# A minibinder for a biotin carboxyl carrier protein

Our target is the biotin carboxyl carrier protein subunit of acetyl-CoA carboxylase, from the Bacteroidota/Chlorobiota group, or possibly just one domain of it.

Here is the target: MRGYAYRARVLRDQHHQLVAILESSPAMQTRVVKVTAPMPGLLKSIIAADGEHVAKGQVLFTLEAMKMENSIAAPHAGTVRNLTAKEGLAVEKGAPLCVIEPA

And here is our starting binder, 70 residues in three helices: SDFFLEWAREDLAGSGKSPEELRADIEEEQARFERMVANGEEGLTPRSIAFNERWFAALWRALEEMEAAQ

The target's site takes in strand residues Gly41, Leu42, Glu64 and Gly88 through Val91. Loops add Pro40, Ala65, Met66, Lys67, Lys86, Glu87 and Glu92.

All the structures and binding effects we discuss are computed predictions, not bench measurements. Each mutant is compared with the best design so far, the parent, and mutations always refer to the binder.

## N52Y

We begin in helix 3 with N52Y, which is predicted to be very harmful. The parent's Asn52 rests against the target's Ala90 and hydrogen-bonds to its backbone. With tyrosine, no reliable binding arrangement emerges. A bulky ring probably cannot fit where a small amide meets the strand.

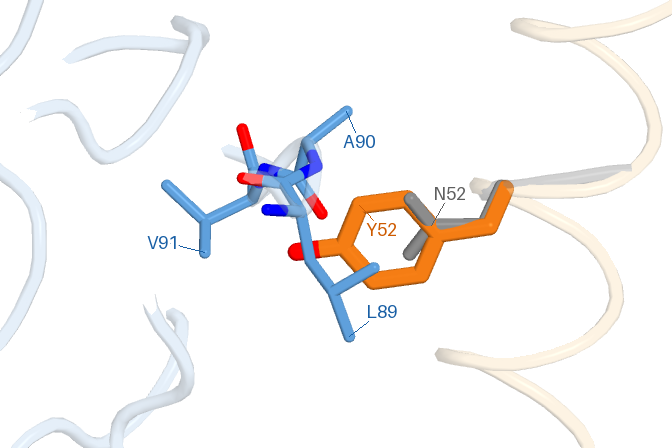
N52Y overlaid on the parent's pose near Leu89, Ala90 and Val91, with the old side chain gray, the new one orange and target residues blue. Dashes in these pictures mark polar contacts in a single prediction; some don't hold up in repeat predictions, and the text doesn't count them.

## E10D

With E10D, computed binding goes down sharply. Glu10, in helix 1, lies against the target's Lys67, while the mutant has no dependable placement. The charge is unchanged, so the shorter reach may matter in this parent, though the contacts do not settle it.

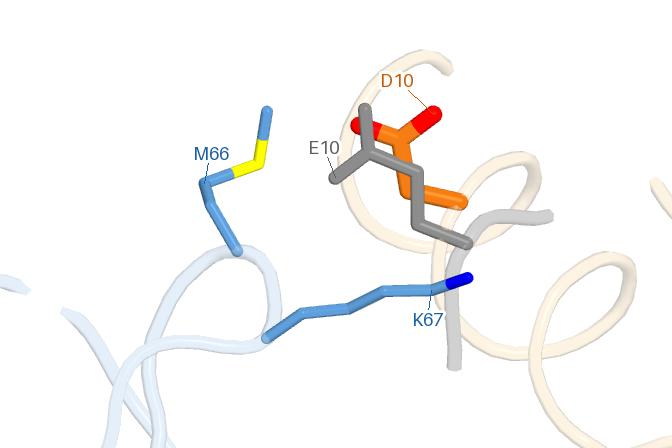
E10D beside the target's Met66 and Lys67.

## W7T

W7T, also in helix 1, ranks far worse. Trp7 covers the target's Gly41 and Leu42, and with threonine the binder's position becomes uncertain. Presumably such a small side chain cannot replace the indole's broad nonpolar surface.

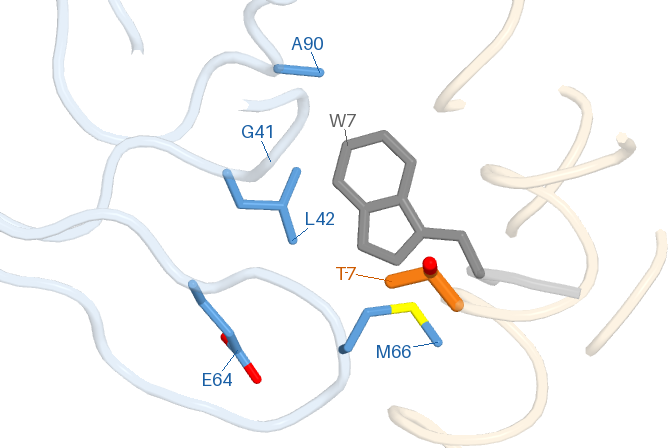
W7T with the target's Gly41, Leu42, Glu64, Met66 and Ala90.

## E29I+R32H

In helix 2, E29I+R32H lowers computed binding steeply. The parent's Glu29 only grazes the target's Gly88, while Arg32 hydrogen-bonds to the backbone of Glu87. The mutant yields no trustworthy complex. Histidine may be too short for that bond, but we cannot separate the two mutations.

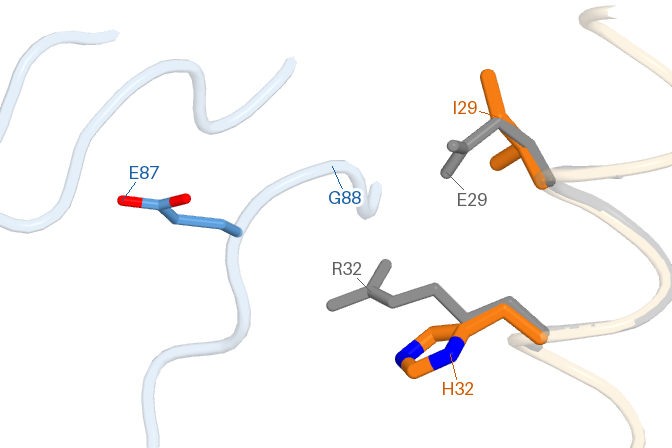
E29I+R32H superimposed on the parent's pose, near the target's Glu87 and Gly88.

## F4L+E10Q

Back in helix 1, F4L+E10Q is predicted to be helpful. Neither Phe4 nor Leu4 touches the target consistently. Position 10 loses its charge and changes partners, from the target's Lys67 to Met66. Either mutation could be responsible, and both go into the new parent.

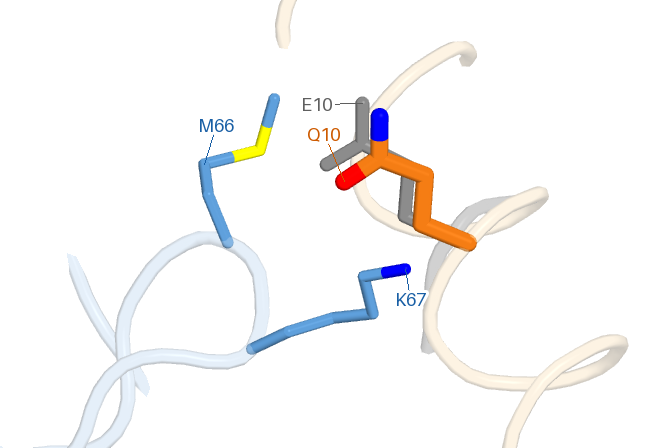
E10Q next to the target's Met66 and Lys67.

## W55F

W55F ranks better. In helix 3, Trp55 touches the target's Ala90, whereas Phe55 reaches Gly41 and Leu42 as well.

Notice that the whole binder shifts. Trp7 leaves the target's Gly41, Leu42 and Met66 for Ala65, Leu4 meets Pro40, and Asp11 gains a hydrogen bond to the Met66 backbone. The smaller ring seems to let the helices settle differently. We carry Phe55 forward.

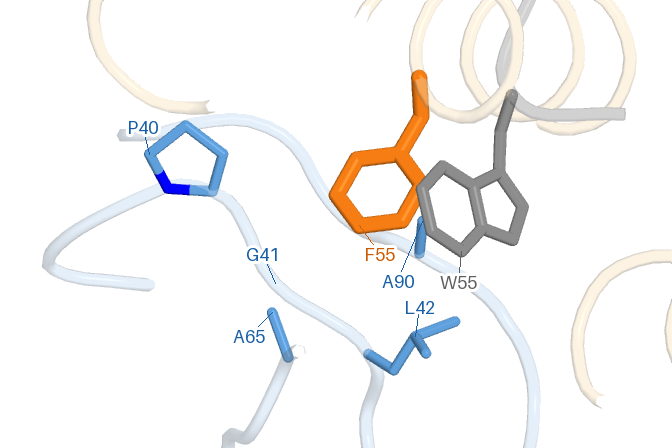
W55F among the target's Pro40, Gly41, Leu42, Ala65 and Ala90.

## D11H

For D11H, in helix 1, computed binding falls a long way. Asp11 nestles against the target's Ala65, Met66 and Lys67, hydrogen-bonding to the backbones of the last two. Histidine bonds to the Ala65 backbone instead and touches Met68.

The binder's Glu28 gains a salt bridge with Lys67, but Ser15 loses Met66 and Glu29 comes near the like-charged Glu64. A compact carboxylate, well suited to backbone NH groups, appears to hold this loop better.

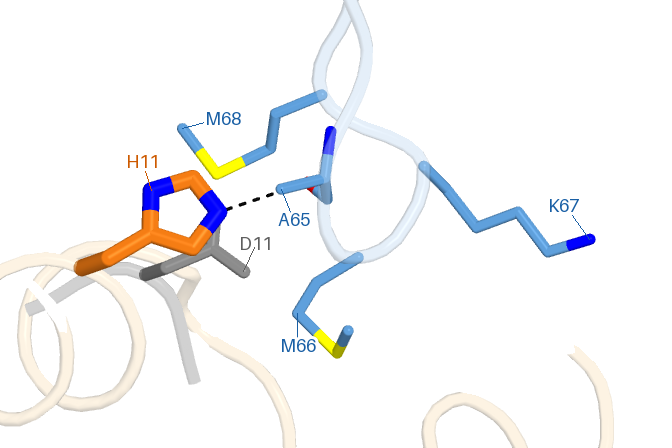
D11H against the target's Ala65, Met66, Lys67 and Met68.

## Q10D

Q10D sends computed binding up. In this parent Gln10 has no lasting target contact, while Asp10 forms a salt bridge with the target's Lys67. That plausibly outweighs the packing lost between the binder's Asp11 and Lys67, and its Ile26 and Met66.

Remember that aspartate here ranks far worse in the starting design. It now has Leu4, Phe55 and a shifted pose around it, so its value seems to depend on context. This mutant becomes the parent.

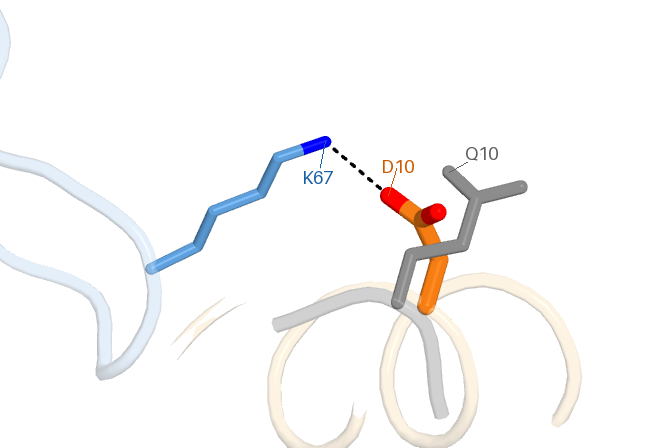
Q10D with the target's Lys67.

## F3M+D11H

The pair F3M+D11H is predicted to be strongly harmful. Position 3, in helix 1, makes no regular target contact with either side chain. His11 again trades the backbone bonds to the target's Met66 and Lys67 for one to Ala65, and Asp10 loses its salt bridge, although the binder's Lys17 picks up the Met66 backbone. Histidine is the likelier cause, given its earlier result alone.

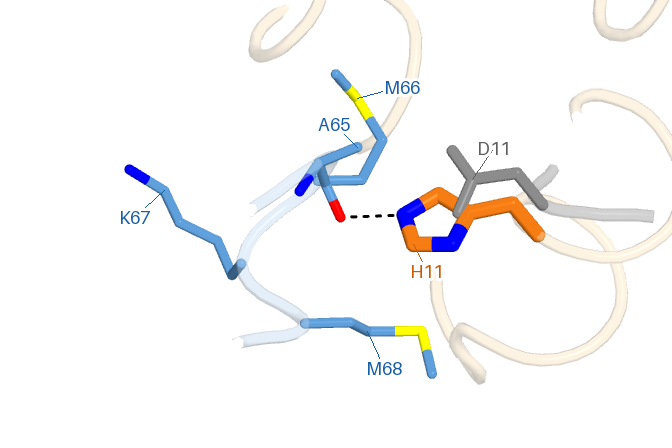
D11H alongside the target's Ala65, Met66, Lys67 and Met68.

## E29V

E29V is predicted to be harmless, ranking about level with the parent. In helix 2, Glu29 and Val29 both lean on the target's Leu42. Valine removes a negative charge near Glu64, and the binder's Leu44 gains contact with Lys86, yet no clear benefit follows. Perhaps that repulsion costs little. We keep Glu29.

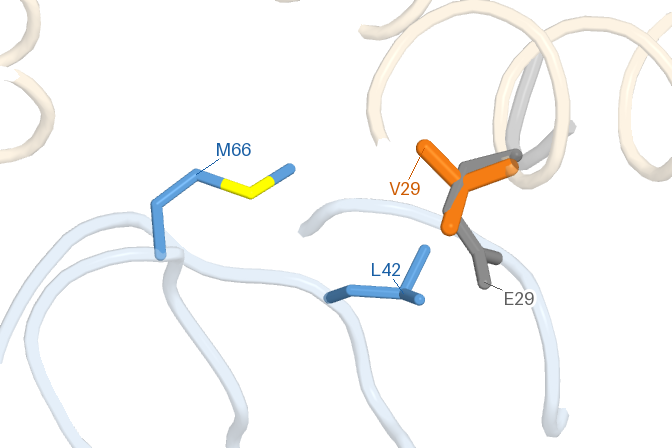
E29V near the target's Leu42 and Met66.

## D11H in the Asp10 parent

Made alone in this parent, D11H ranks much worse. His11 merely touches the target's Ala65, without aspartate's backbone bonds to Met66 and Lys67. The binder's Asp10 also loses Lys67, and Ser15 loses Met66. So histidine needs no help from F3M to do the predicted damage.

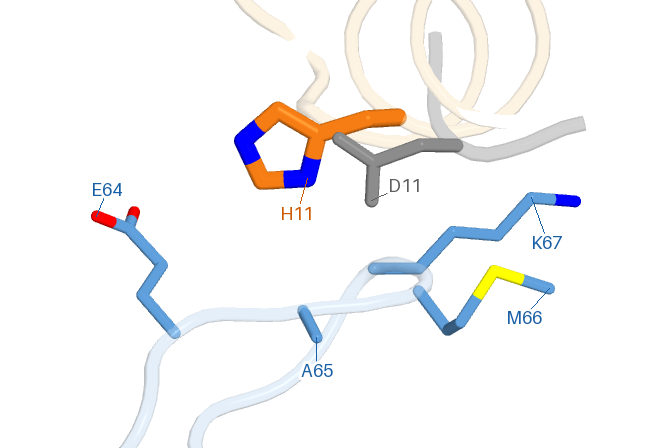
D11H with the target's Glu64, Ala65, Met66 and Lys67.

## D11E

Under D11E, computed binding drops heavily. Glutamate keeps the charge and the bond to the target's Lys67 backbone, but loses hold of Met66. The salt bridges from the binder's Asp10 to Lys67 and Glu41 to Lys86 also disappear. One extra methylene apparently spoils the fit, so charge alone is not enough.

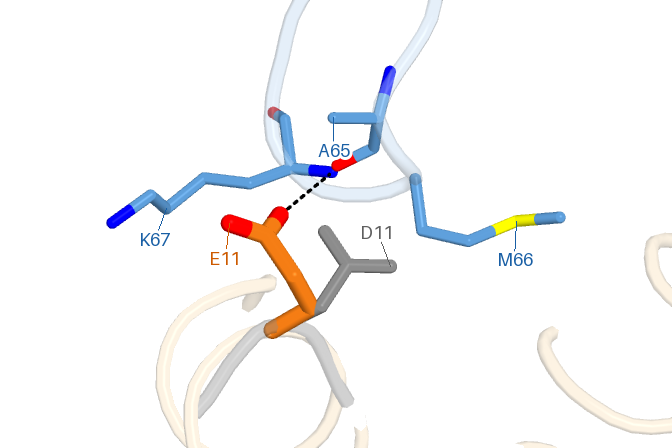
D11E beside the target's Ala65, Met66 and Lys67.

## S48F

S48F, in helix 3, is predicted to be very harmful. Ser48 just brushes the target's Leu89, and phenylalanine finds no stable partner, while the binder's Glu41 stops packing against Lys86. These small changes do not explain so large a drop.

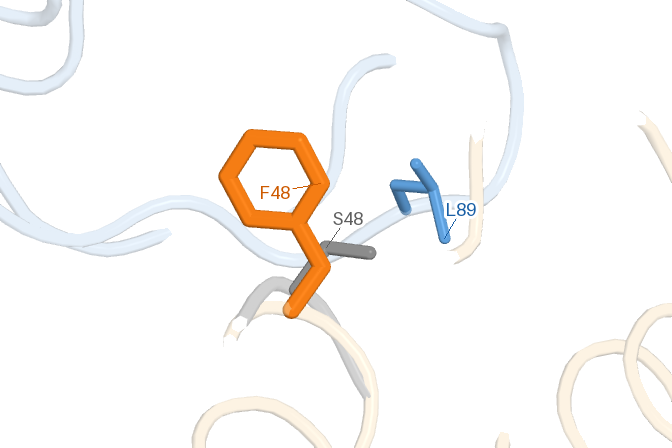
S48F near the target's Leu89.

## D11Y

D11Y ranks far below the parent. Tyrosine packs against and hydrogen-bonds to the target's Glu64, giving up aspartate's bonds to the Met66 and Lys67 backbones. The binder's Trp7 gains a bond to the Pro40 backbone, but Leu4 loses Pro40, Asp10 loses Lys67 and Leu12 loses Met66. Again, a larger side chain seems to unseat helix 1.

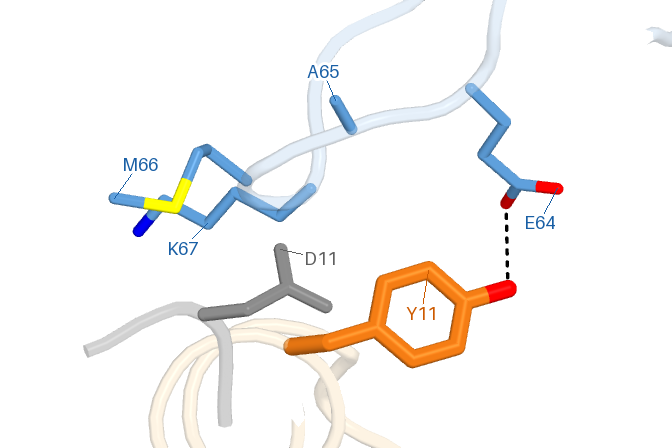
D11Y among the target's Glu64, Ala65, Met66 and Lys67.

## S15D+E41A

With S15D+E41A, computed binding goes down greatly. Ser15, in helix 1, rests on the target's Met66, whereas Asp15 only skims Lys67. In the binder's loop, Ala41 cannot make the salt bridge from Glu41 to the target's Lys86.

Met66 also exchanges the binder's Leu22 and Asp25 for Ile26 and Leu59, and Asp10 loses its salt bridge. A charge beside methionine could be costly, as could the missing bridge to Lys86, but neither mutation is tested alone.

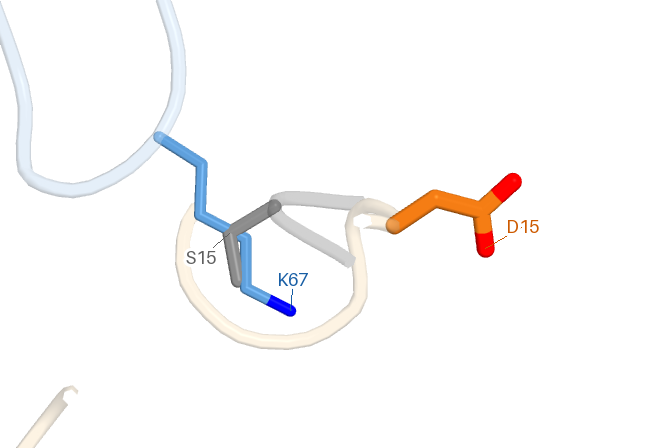
S15D near the target's Lys67, with the old binder overlaid on the new pose.

## F33Y

F33Y leaves computed binding essentially unchanged. In helix 2, either ring lies against the target's Leu89, so the added hydroxyl appears to be tolerated without contributing. The parent keeps Phe33.

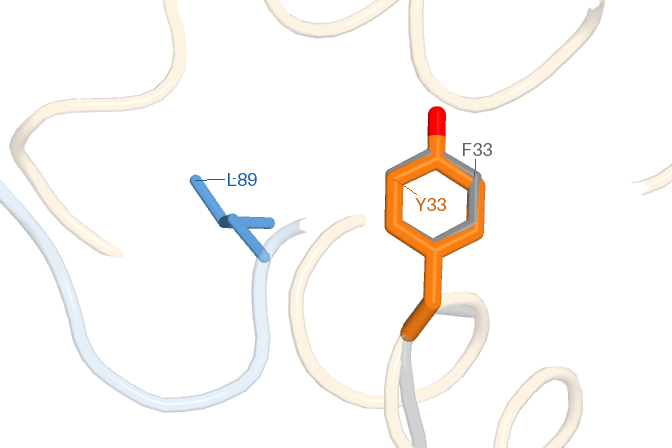
F33Y against the target's Leu89.

## F4L+E10D+W55F

The best design overall is the Q10D mutant, which differs from the start by F4L+E10D+W55F. It ranks far better than the start, and its interface is predicted with confidence.

Here is its sequence: SDFLLEWARDDLAGSGKSPEELRADIEEEQARFERMVANGEEGLTPRSIAFNERFFAALWRALEEMEAAQ

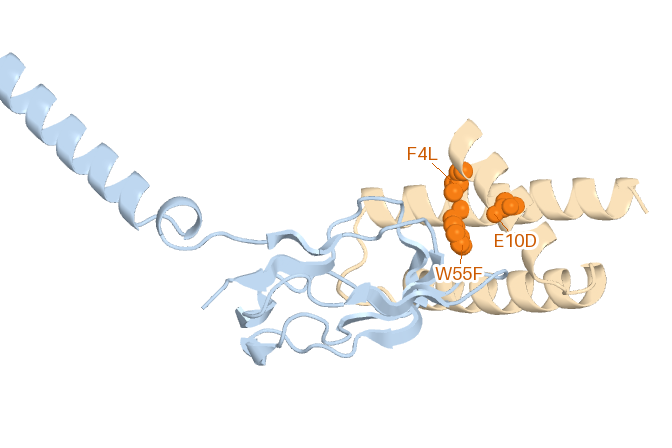
The final complex, with the target pale blue, the binder pale orange and the side chains that differ from the start as orange spheres.

So what does this target want? At its Ala65 to Lys67 loop, the predictions favor aspartate at binder position 11, bonding to the backbone. Once Leu4 and Phe55 are present, they also favor Asp10, paired with Lys67. The binder's Leu12, Ser15, Leu22 and Asp25 surround Met66.

Across the target's Pro40, Gly41 and Leu42, the predictions favor aromatic cover, with a large ring at binder position 7 and phenylalanine over tryptophan at 55. Along the Leu89 strand, they favor Asn52 bonding to the Ala90 backbone, and accept phenylalanine or tyrosine at 33. The binder's Met36 and Phe51 add packing, while its Glu41 and Arg47 pair with the target's Lys86 and Glu92, though none of these is varied alone.

The predictions argue against shrinking Trp7, putting bulky rings at 48 or 52, and the pairs E29I+R32H and S15D+E41A. Most consistently, they argue against lengthening or enlarging Asp11, even when its charge is kept.